# Mutations in a minibinder against a Nanoarchaeota PUA domain-containing protein

The target was a PUA domain-containing protein from Nanoarchaeota.

Target sequence: MKSLDKKSRKNLIEILKNNYKIECEKLKNENIFLDEENNIYIYNNIPIAFIKDNKIYPTIFLINECETNMNYIKVNIGAKEKILNGADVFRPGIIEFSDFKKDEIILIISEDDKLLAIGRALYDSNDAIKMEKGKIIENIHYYGDKITKYYLNKIKN

Starting binder sequence: MKKLTKEEVYDKAADMLAKATGRKKEEIPEFLKTEMGKGMFKLAAEEIAEEHGVKIDTGGYKSDEQMEKVIEDVSKLI

Predicted complex (target, then binder):
Amino acid sequence: MKSLDKKSRKNLIEILKNNYKIECEKLKNENIFLDEENNIYIYNNIPIAFIKDNKIYPTIFLINECETNMNYIKVNIGAKEKILNGADVFRPGIIEFSDFKKDEIILIISEDDKLLAIGRALYDSNDAIKMEKGKIIENIHYYGDKITKYYLNKIKN
Amino acid sequence: MKKLTKEEVYDKAADMLAKATGRKKEEIPEFLKTEMGKGMFKLAAEEIAEEHGVKIDTGGYKSDEQMEKVIEDVSKLI
Repeated sequence: MKSLDKKSRKNLIEILKNNYKIECEKLKNENIFLDEENNIYIYNNIPIAFIKDNKIYPTIFLINECETNMNYIKVNIGAKEKILNGADVFRPGIIEFSDFKKDEIILIISEDDKLLAIGRALYDSNDAIKMEKGKIIENIHYYGDKITKYYLNKIKN
Repeated sequence: MKKLTKEEVYDKAADMLAKATGRKKEEIPEFLKTEMGKGMFKLAAEEIAEEHGVKIDTGGYKSDEQMEKVIEDVSKLI
């Protein structure tokens, strides 16, 4: 685990703001660590970002701690269990769309207004809303996943 | 390895969550009402069972009443 220098910390904060609309004042003056073995950024013992396929993604733990203006879908209550088990989101499960573009990382929110996951949009929202079936969102990261397990166990080892 | 009561399973899982998140133990009941807390708790319960030689899958999302059943089921298996 390696502490980020000032330039690397600023770069991460800039990516979160510019690519994901996440503004986090608390990150500006605090040490951020990179677990290079697991490709996870850590702030105050919280996994806040991860690297997958050479791209930096925010965690849902960071999203809960910071002001965000990310786009979203809302899913019916019947889809919640599947998504919290890692399922991708299919058109019949979606009850509301915000305005997003293909490949945008968006929030997956349950009908009862709880954040479940983040995912990658496979279509523009305007196209997805016209579809009757098919995979719309690729599930990237959800409560109870591998990163959640890392969070639970990072201090034990 | 000693068999754990329901209370002991809960207590151990709550300790794990408090340690991981930096929360006080008395904050854990309220935390367990959140999707984050539920997700972490199911993983903690699975780890407790695994420490006692039992591999279980508590499944996905759990309601508050289903969380009580997870604790009971883990306690019965170990």

All structures and outcomes described here were predicted by computation, and none was measured in an experiment.

## Methionine in place of Gly60

The starting design served as the first template, the best design so far against which a mutant was compared. Methionine was put in place of binder Gly60, a loop residue that grazed target Leu84 and Asn85. This mutant was far inferior by the score. It had no reliable binding pose, possibly because the loop needed glycine's flexibility or lacked room for a side chain.

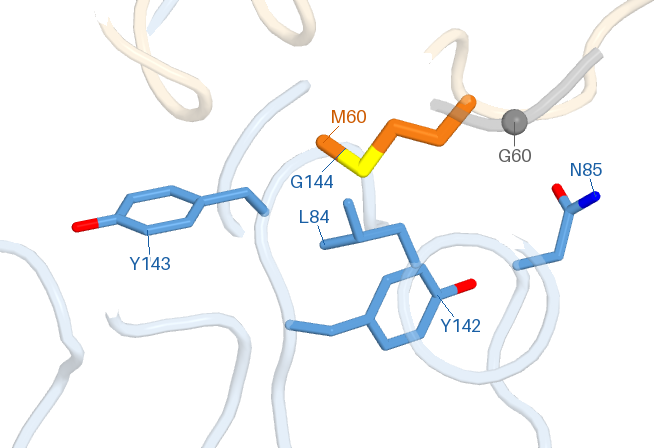
Methionine (orange) in place of binder Gly60 (gray), overlaid on the template's pose, with target residues including Leu84, Asn85 and Tyr143 in blue. In every panel, a dashed line is a polar contact in that particular model; a bond that most other predictions lack is treated as absent in the text.

## Leucine in place of Lys38

Leucine took the place of Lys38, which lay in the binder's third helix and made no lasting contact with the target. The mutation was expected to reduce affinity greatly, and the binder could not be placed with confidence. The contacts did not explain this result.

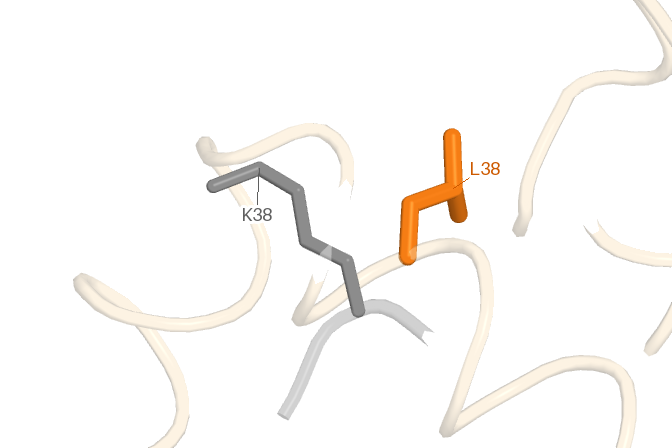
Leucine in place of binder Lys38, with no target residue near enough to be drawn.

## Arginine in place of Met36

Binder Met36, also in the third helix, rested against target Phe61, Tyr143 and Tyr151. With arginine in its place, the mutant was far inferior by the score. No dependable pose emerged, suggesting that this aromatic patch accommodated a long, positively charged side chain poorly.

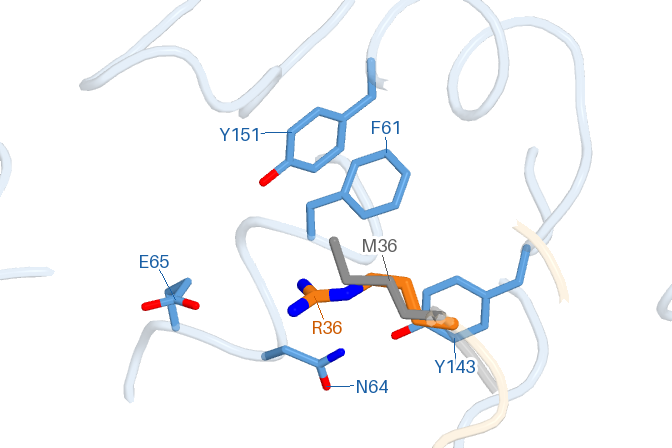
Arginine in place of binder Met36, overlaid on the template's pose near target Phe61, Tyr143 and Tyr151.

## Lysine in place of Gly59

Lysine was introduced in place of Gly59, a binder loop residue that only brushed target Asn85. The mutation was expected to enhance affinity, and this mutant became the template. Lys59 lay against Asn85 and formed a backbone hydrogen bond with it. Nearby, binder Ser63 gained a backbone hydrogen bond to target Glu81, while binder Tyr61 lost its packing with target Leu84. Firmer polar anchoring of the loop probably outweighed that loss.

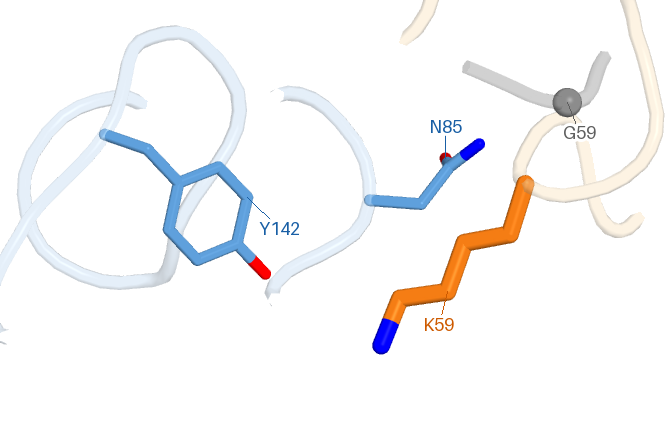
Lysine in place of binder Gly59, with target Asn85 and Tyr142.

## Tryptophan in place of Lys59

This mutant carried tryptophan in place of Lys59, the binder's new partner for target Asn85. By the score, it was far inferior to the template. The binder adopted a different pose, in which Trp59 contacted target Lys80, Leu84, Lys114, Leu116 and Tyr143 and hydrogen-bonded to the backbone of Leu115. The large ring apparently found these partners at the expense of a better overall arrangement.

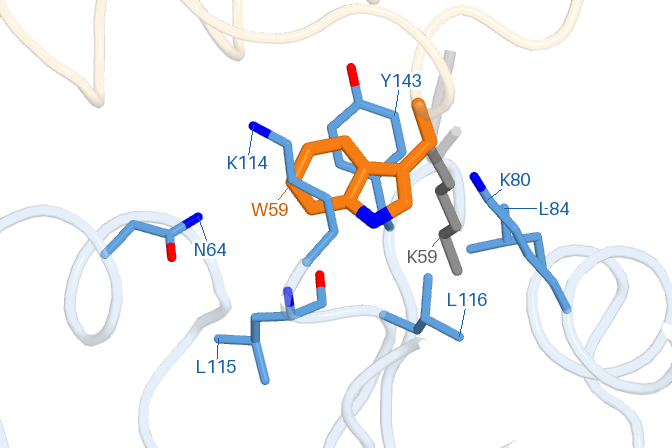
Tryptophan in place of binder Lys59, shown in the mutant's pose with target Lys80, Leu84, Lys114, Leu115, Leu116 and Tyr143.

## Asparagine in place of Lys62

Further along the binder loop, asparagine was put in place of Lys62, which had made only glancing contact with target Glu81. The mutant was superior by the score and became the template, retaining Lys59. Asn62 packed against Glu81, perhaps because a short amide settled there more readily than a long, mobile lysine.

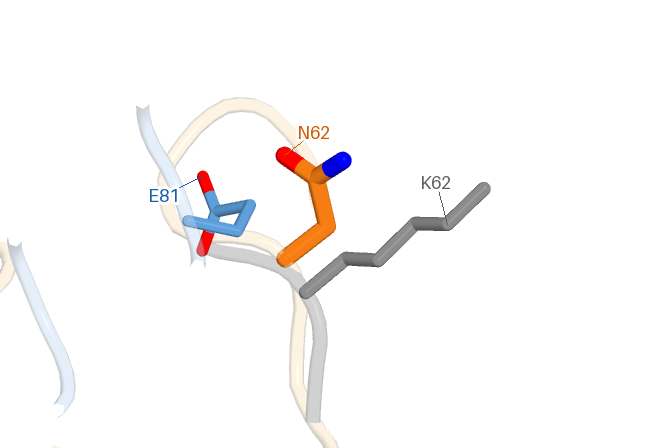
Asparagine in place of binder Lys62, beside target Glu81.

## Glutamate in place of Met36

Glutamate was tried in place of binder Met36, the residue lying against target Phe61, Tyr143 and Tyr151. Predicted affinity was essentially unchanged, and the template kept methionine. Glu36 still packed with Phe61 and Tyr143 but not Tyr151, and hydrogen bonding to target Glu81 passed from binder Ser63 to Asn62. Since glutamate is close to methionine in length, arginine's penalty probably reflected its size or positive charge rather than polarity alone.

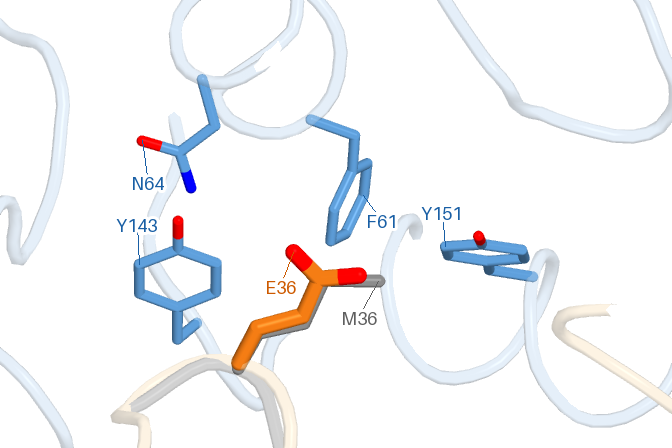
Glutamate in place of binder Met36, with target Phe61, Asn64, Tyr143 and Tyr151.

## Histidine in place of Thr21

Thr21, in the binder's first helix, leaned on target Tyr151. Histidine in its place was expected to reduce affinity sharply. The mutant lacked a well-defined pose, and the imidazole ring may have been too bulky to sit beside the tyrosine.

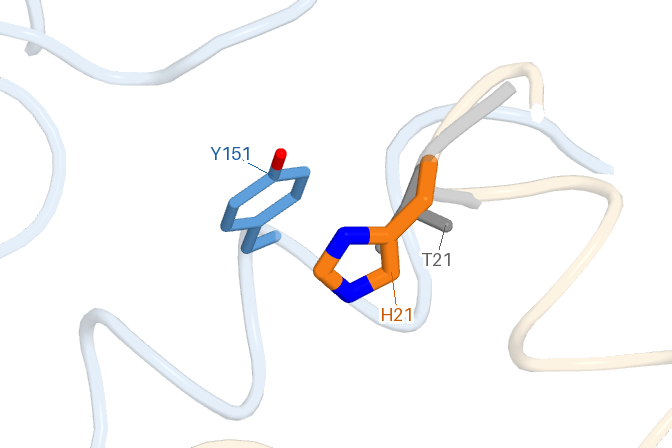
Histidine in place of binder Thr21, overlaid on the template's pose beside target Tyr151.

## Aspartate in place of Ser63

Aspartate took the place of Ser63, a binder loop residue hydrogen-bonded to target Glu81. The resulting mutant was far inferior by the score, and its position on the target was uncertain. Repulsion between the new carboxylate and Glu81 was a likely cause.

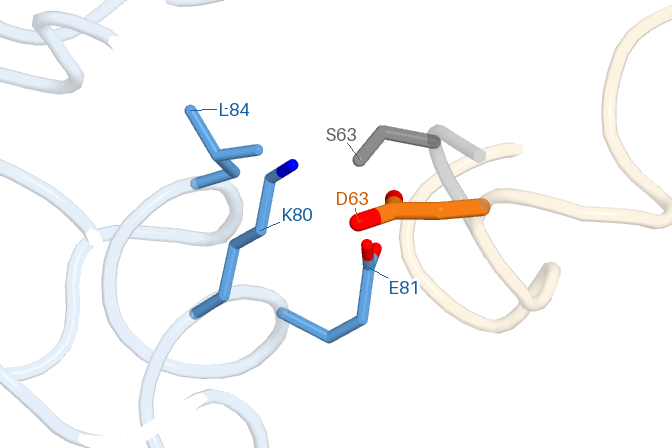
Aspartate in place of binder Ser63, overlaid on the template's pose near target Lys80, Glu81 and Leu84.

## Isoleucine in place of Ala20

In the binder's first helix, Ala20 touched target Leu152 and made a backbone hydrogen bond to Lys154. Putting isoleucine in its place was expected to reduce affinity greatly. Ile20 packed against target Tyr151 and Leu152, but the hydrogen bond disappeared and the binder shifted. Binder Lys12 and Met16 reached target Lys156 and Ile155, respectively, while binder Thr21 left Tyr151 and binder Glu35 lost its salt bridge to target Lys80 and its contact with Lys114. The branched side chain probably wedged the binder out of a close fit.

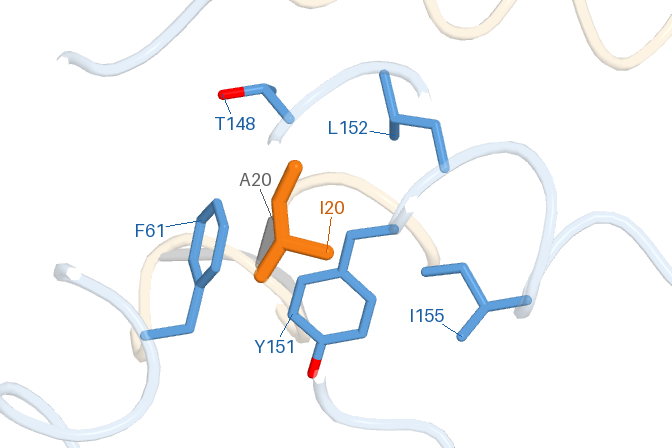
Isoleucine in place of binder Ala20, shown in the mutant's pose with target Phe61, Thr148, Tyr151, Leu152 and Ile155.

## Methionine in place of Ala20

Unbranched methionine was then put in place of the same binder alanine, next to target Leu152 and Lys154. This mutant was also far inferior by the score. Met20 reached target Phe61, Tyr143, Thr148, Tyr151 and Leu152, yet the binder again moved toward target Ile155 and Lys156, giving up the same contacts through its own Thr21 and Glu35. Together, the two mutants suggested that size mattered more than branching here.

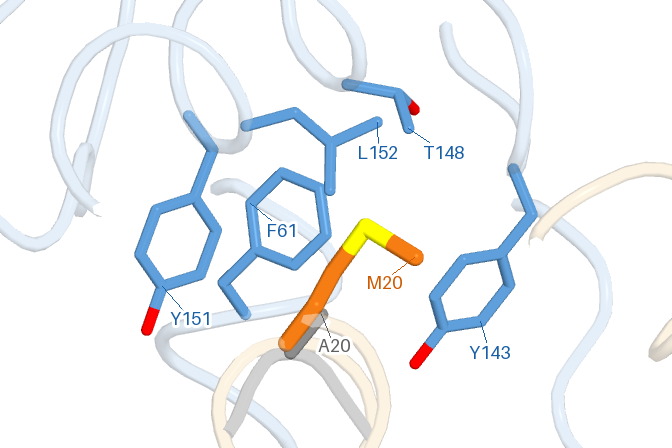
Methionine in place of binder Ala20, shown in the mutant's pose with target Phe61, Tyr143, Thr148, Tyr151 and Leu152.

## Alanine in place of Gly39

Alanine was put in place of Gly39, which sat in the binder's third helix and scarcely reached target Gly144. The mutation was expected to enhance affinity greatly, and it joined Lys59 and Asn62 in the template. Ala39 packed against target Tyr143, and binder Asn62 took over from Ser63 in hydrogen bonding to target Glu81. The methyl group probably filled a small gap, and alanine's preference for helices may also have helped.

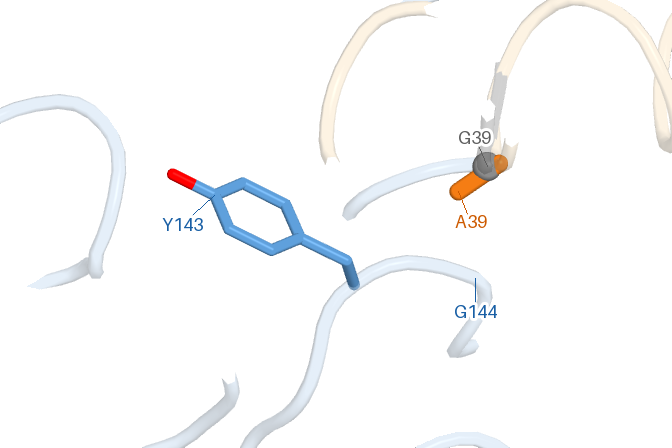
Alanine in place of binder Gly39, with target Tyr143 and Gly144.

## Aspartate in place of Thr21

With aspartate in place of binder Thr21, which had rested on target Tyr151, the mutant was far inferior by the score. Asp21 hydrogen-bonded to Tyr151 and binder Glu51 gained a salt bridge to target Lys156, but binder Met40 no longer packed against the tyrosine. Taken with the histidine result, this suggested a preference for a compact, uncharged residue.

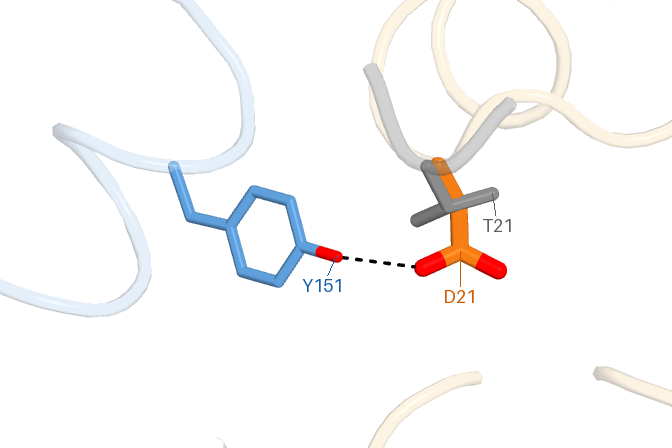
Aspartate in place of binder Thr21, beside target Tyr151.

## Tryptophan in place of Ala44

Ala44, in the binder's third helix, sat against target Leu152. Tryptophan in its place was expected to reduce affinity severely. Trp44 hardly touched Leu152, binder Ala20 lost its hydrogen bond to target Lys154, and binder Asn62 parted from target Glu81, although binder Tyr61 gained contact with target Lys80. The ring probably could not fit where the methyl group had been.

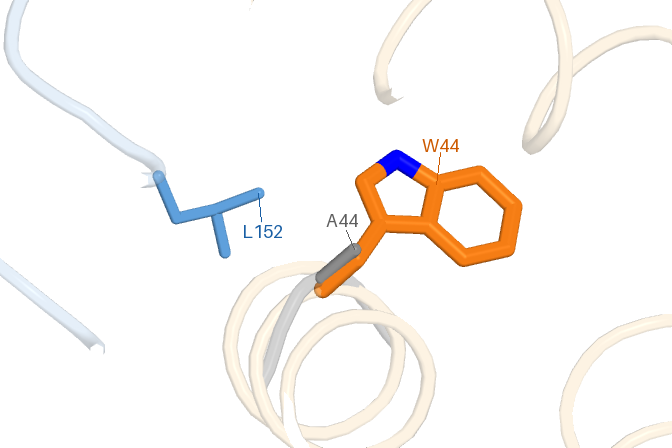
Tryptophan in place of binder Ala44, near target Leu152.

## Valine in place of Leu43

Valine took the place of neighbouring binder Leu43, which spanned target Gly144, Thr148 and Lys149. By the score, the mutant was far inferior. Val43 contacted target Lys149 and Leu152 but neither Gly144 nor Thr148, so leucine's longer reach appeared important.

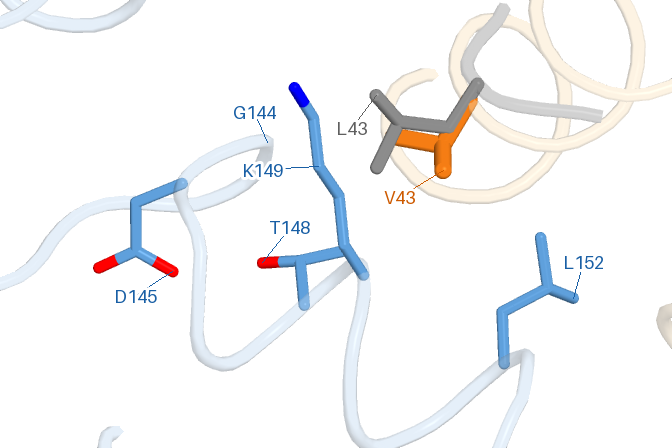
Valine in place of binder Leu43, with target Gly144, Asp145, Thr148, Lys149 and Leu152.

## Lysine in place of Glu51

Lysine was put in place of Glu51 in the binder's third helix. This glutamate had paired with target Lys156 in the starting design but had no persistent contact in the template. The mutation was expected to reduce affinity. Lys51 likewise found no stable partner, so direct contacts offered no explanation, although longer-range repulsion from Lys156 was possible.

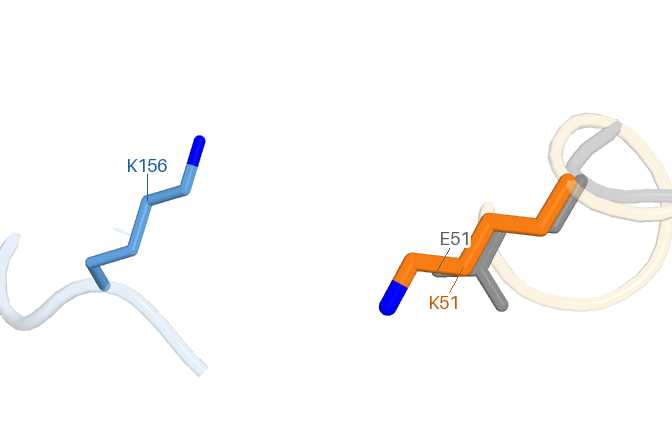
Lysine in place of binder Glu51, near target Lys156.

## Glutamate in place of Met40

Binder Met40 packed from the third helix against target Tyr151 and Leu152. The mutant with glutamate in its place was far inferior by the score. It yielded no trustworthy pose, probably because burying a charge against these largely nonpolar side chains was costly.

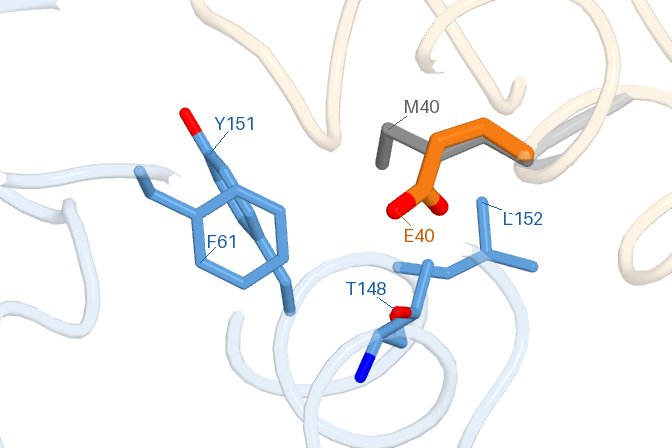
Glutamate in place of binder Met40, overlaid on the template's pose near target Phe61, Thr148, Tyr151 and Leu152.

## The design with Ala39, Lys59 and Asn62

The best design carried alanine in place of Gly39, lysine in place of Gly59 and asparagine in place of Lys62. It was far superior to the starting design by the score, and its interface was predicted with confidence.

Final binder sequence: MKKLTKEEVYDKAADMLAKATGRKKEEIPEFLKTEMGKAMFKLAAEEIAEEHGVKIDTKGYNSDEQMEKVIEDVSKLI

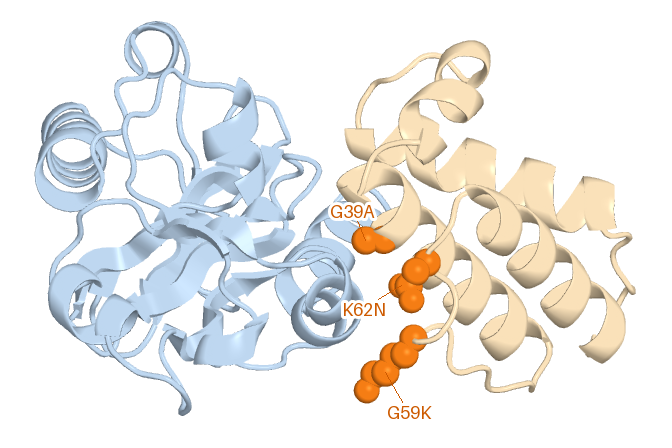
The final complex, with the target in pale blue, the binder in pale orange and the side chains that differ from the start as orange spheres.

The predictions favored a close, mostly nonpolar fit around target Tyr143, Tyr151 and Leu152. On the binder, this meant longer side chains at Met16, Met36, Met40 and Leu43, and small ones at Ala20, Thr21, Ala39 and Ala44. Around that core, binder Glu35 and Glu47 formed salt bridges with target Lys80 and Lys156, while the binder's polar loop residues Lys59 and Asn62 met target Asn85 and Glu81, respectively.

The predictions also favored keeping binder Lys38, Glu51 and Gly60, despite their sparse contacts. They disfavored bulk at binder positions 20, 21 and 44, tryptophan at 59, shortening Leu43 to valine, negative charge at 21, 40 or 63, and arginine at 36, where glutamate was tolerated. Overall, they favored modest additions that preserved the pose over large side chains that gained contacts by displacing the binder.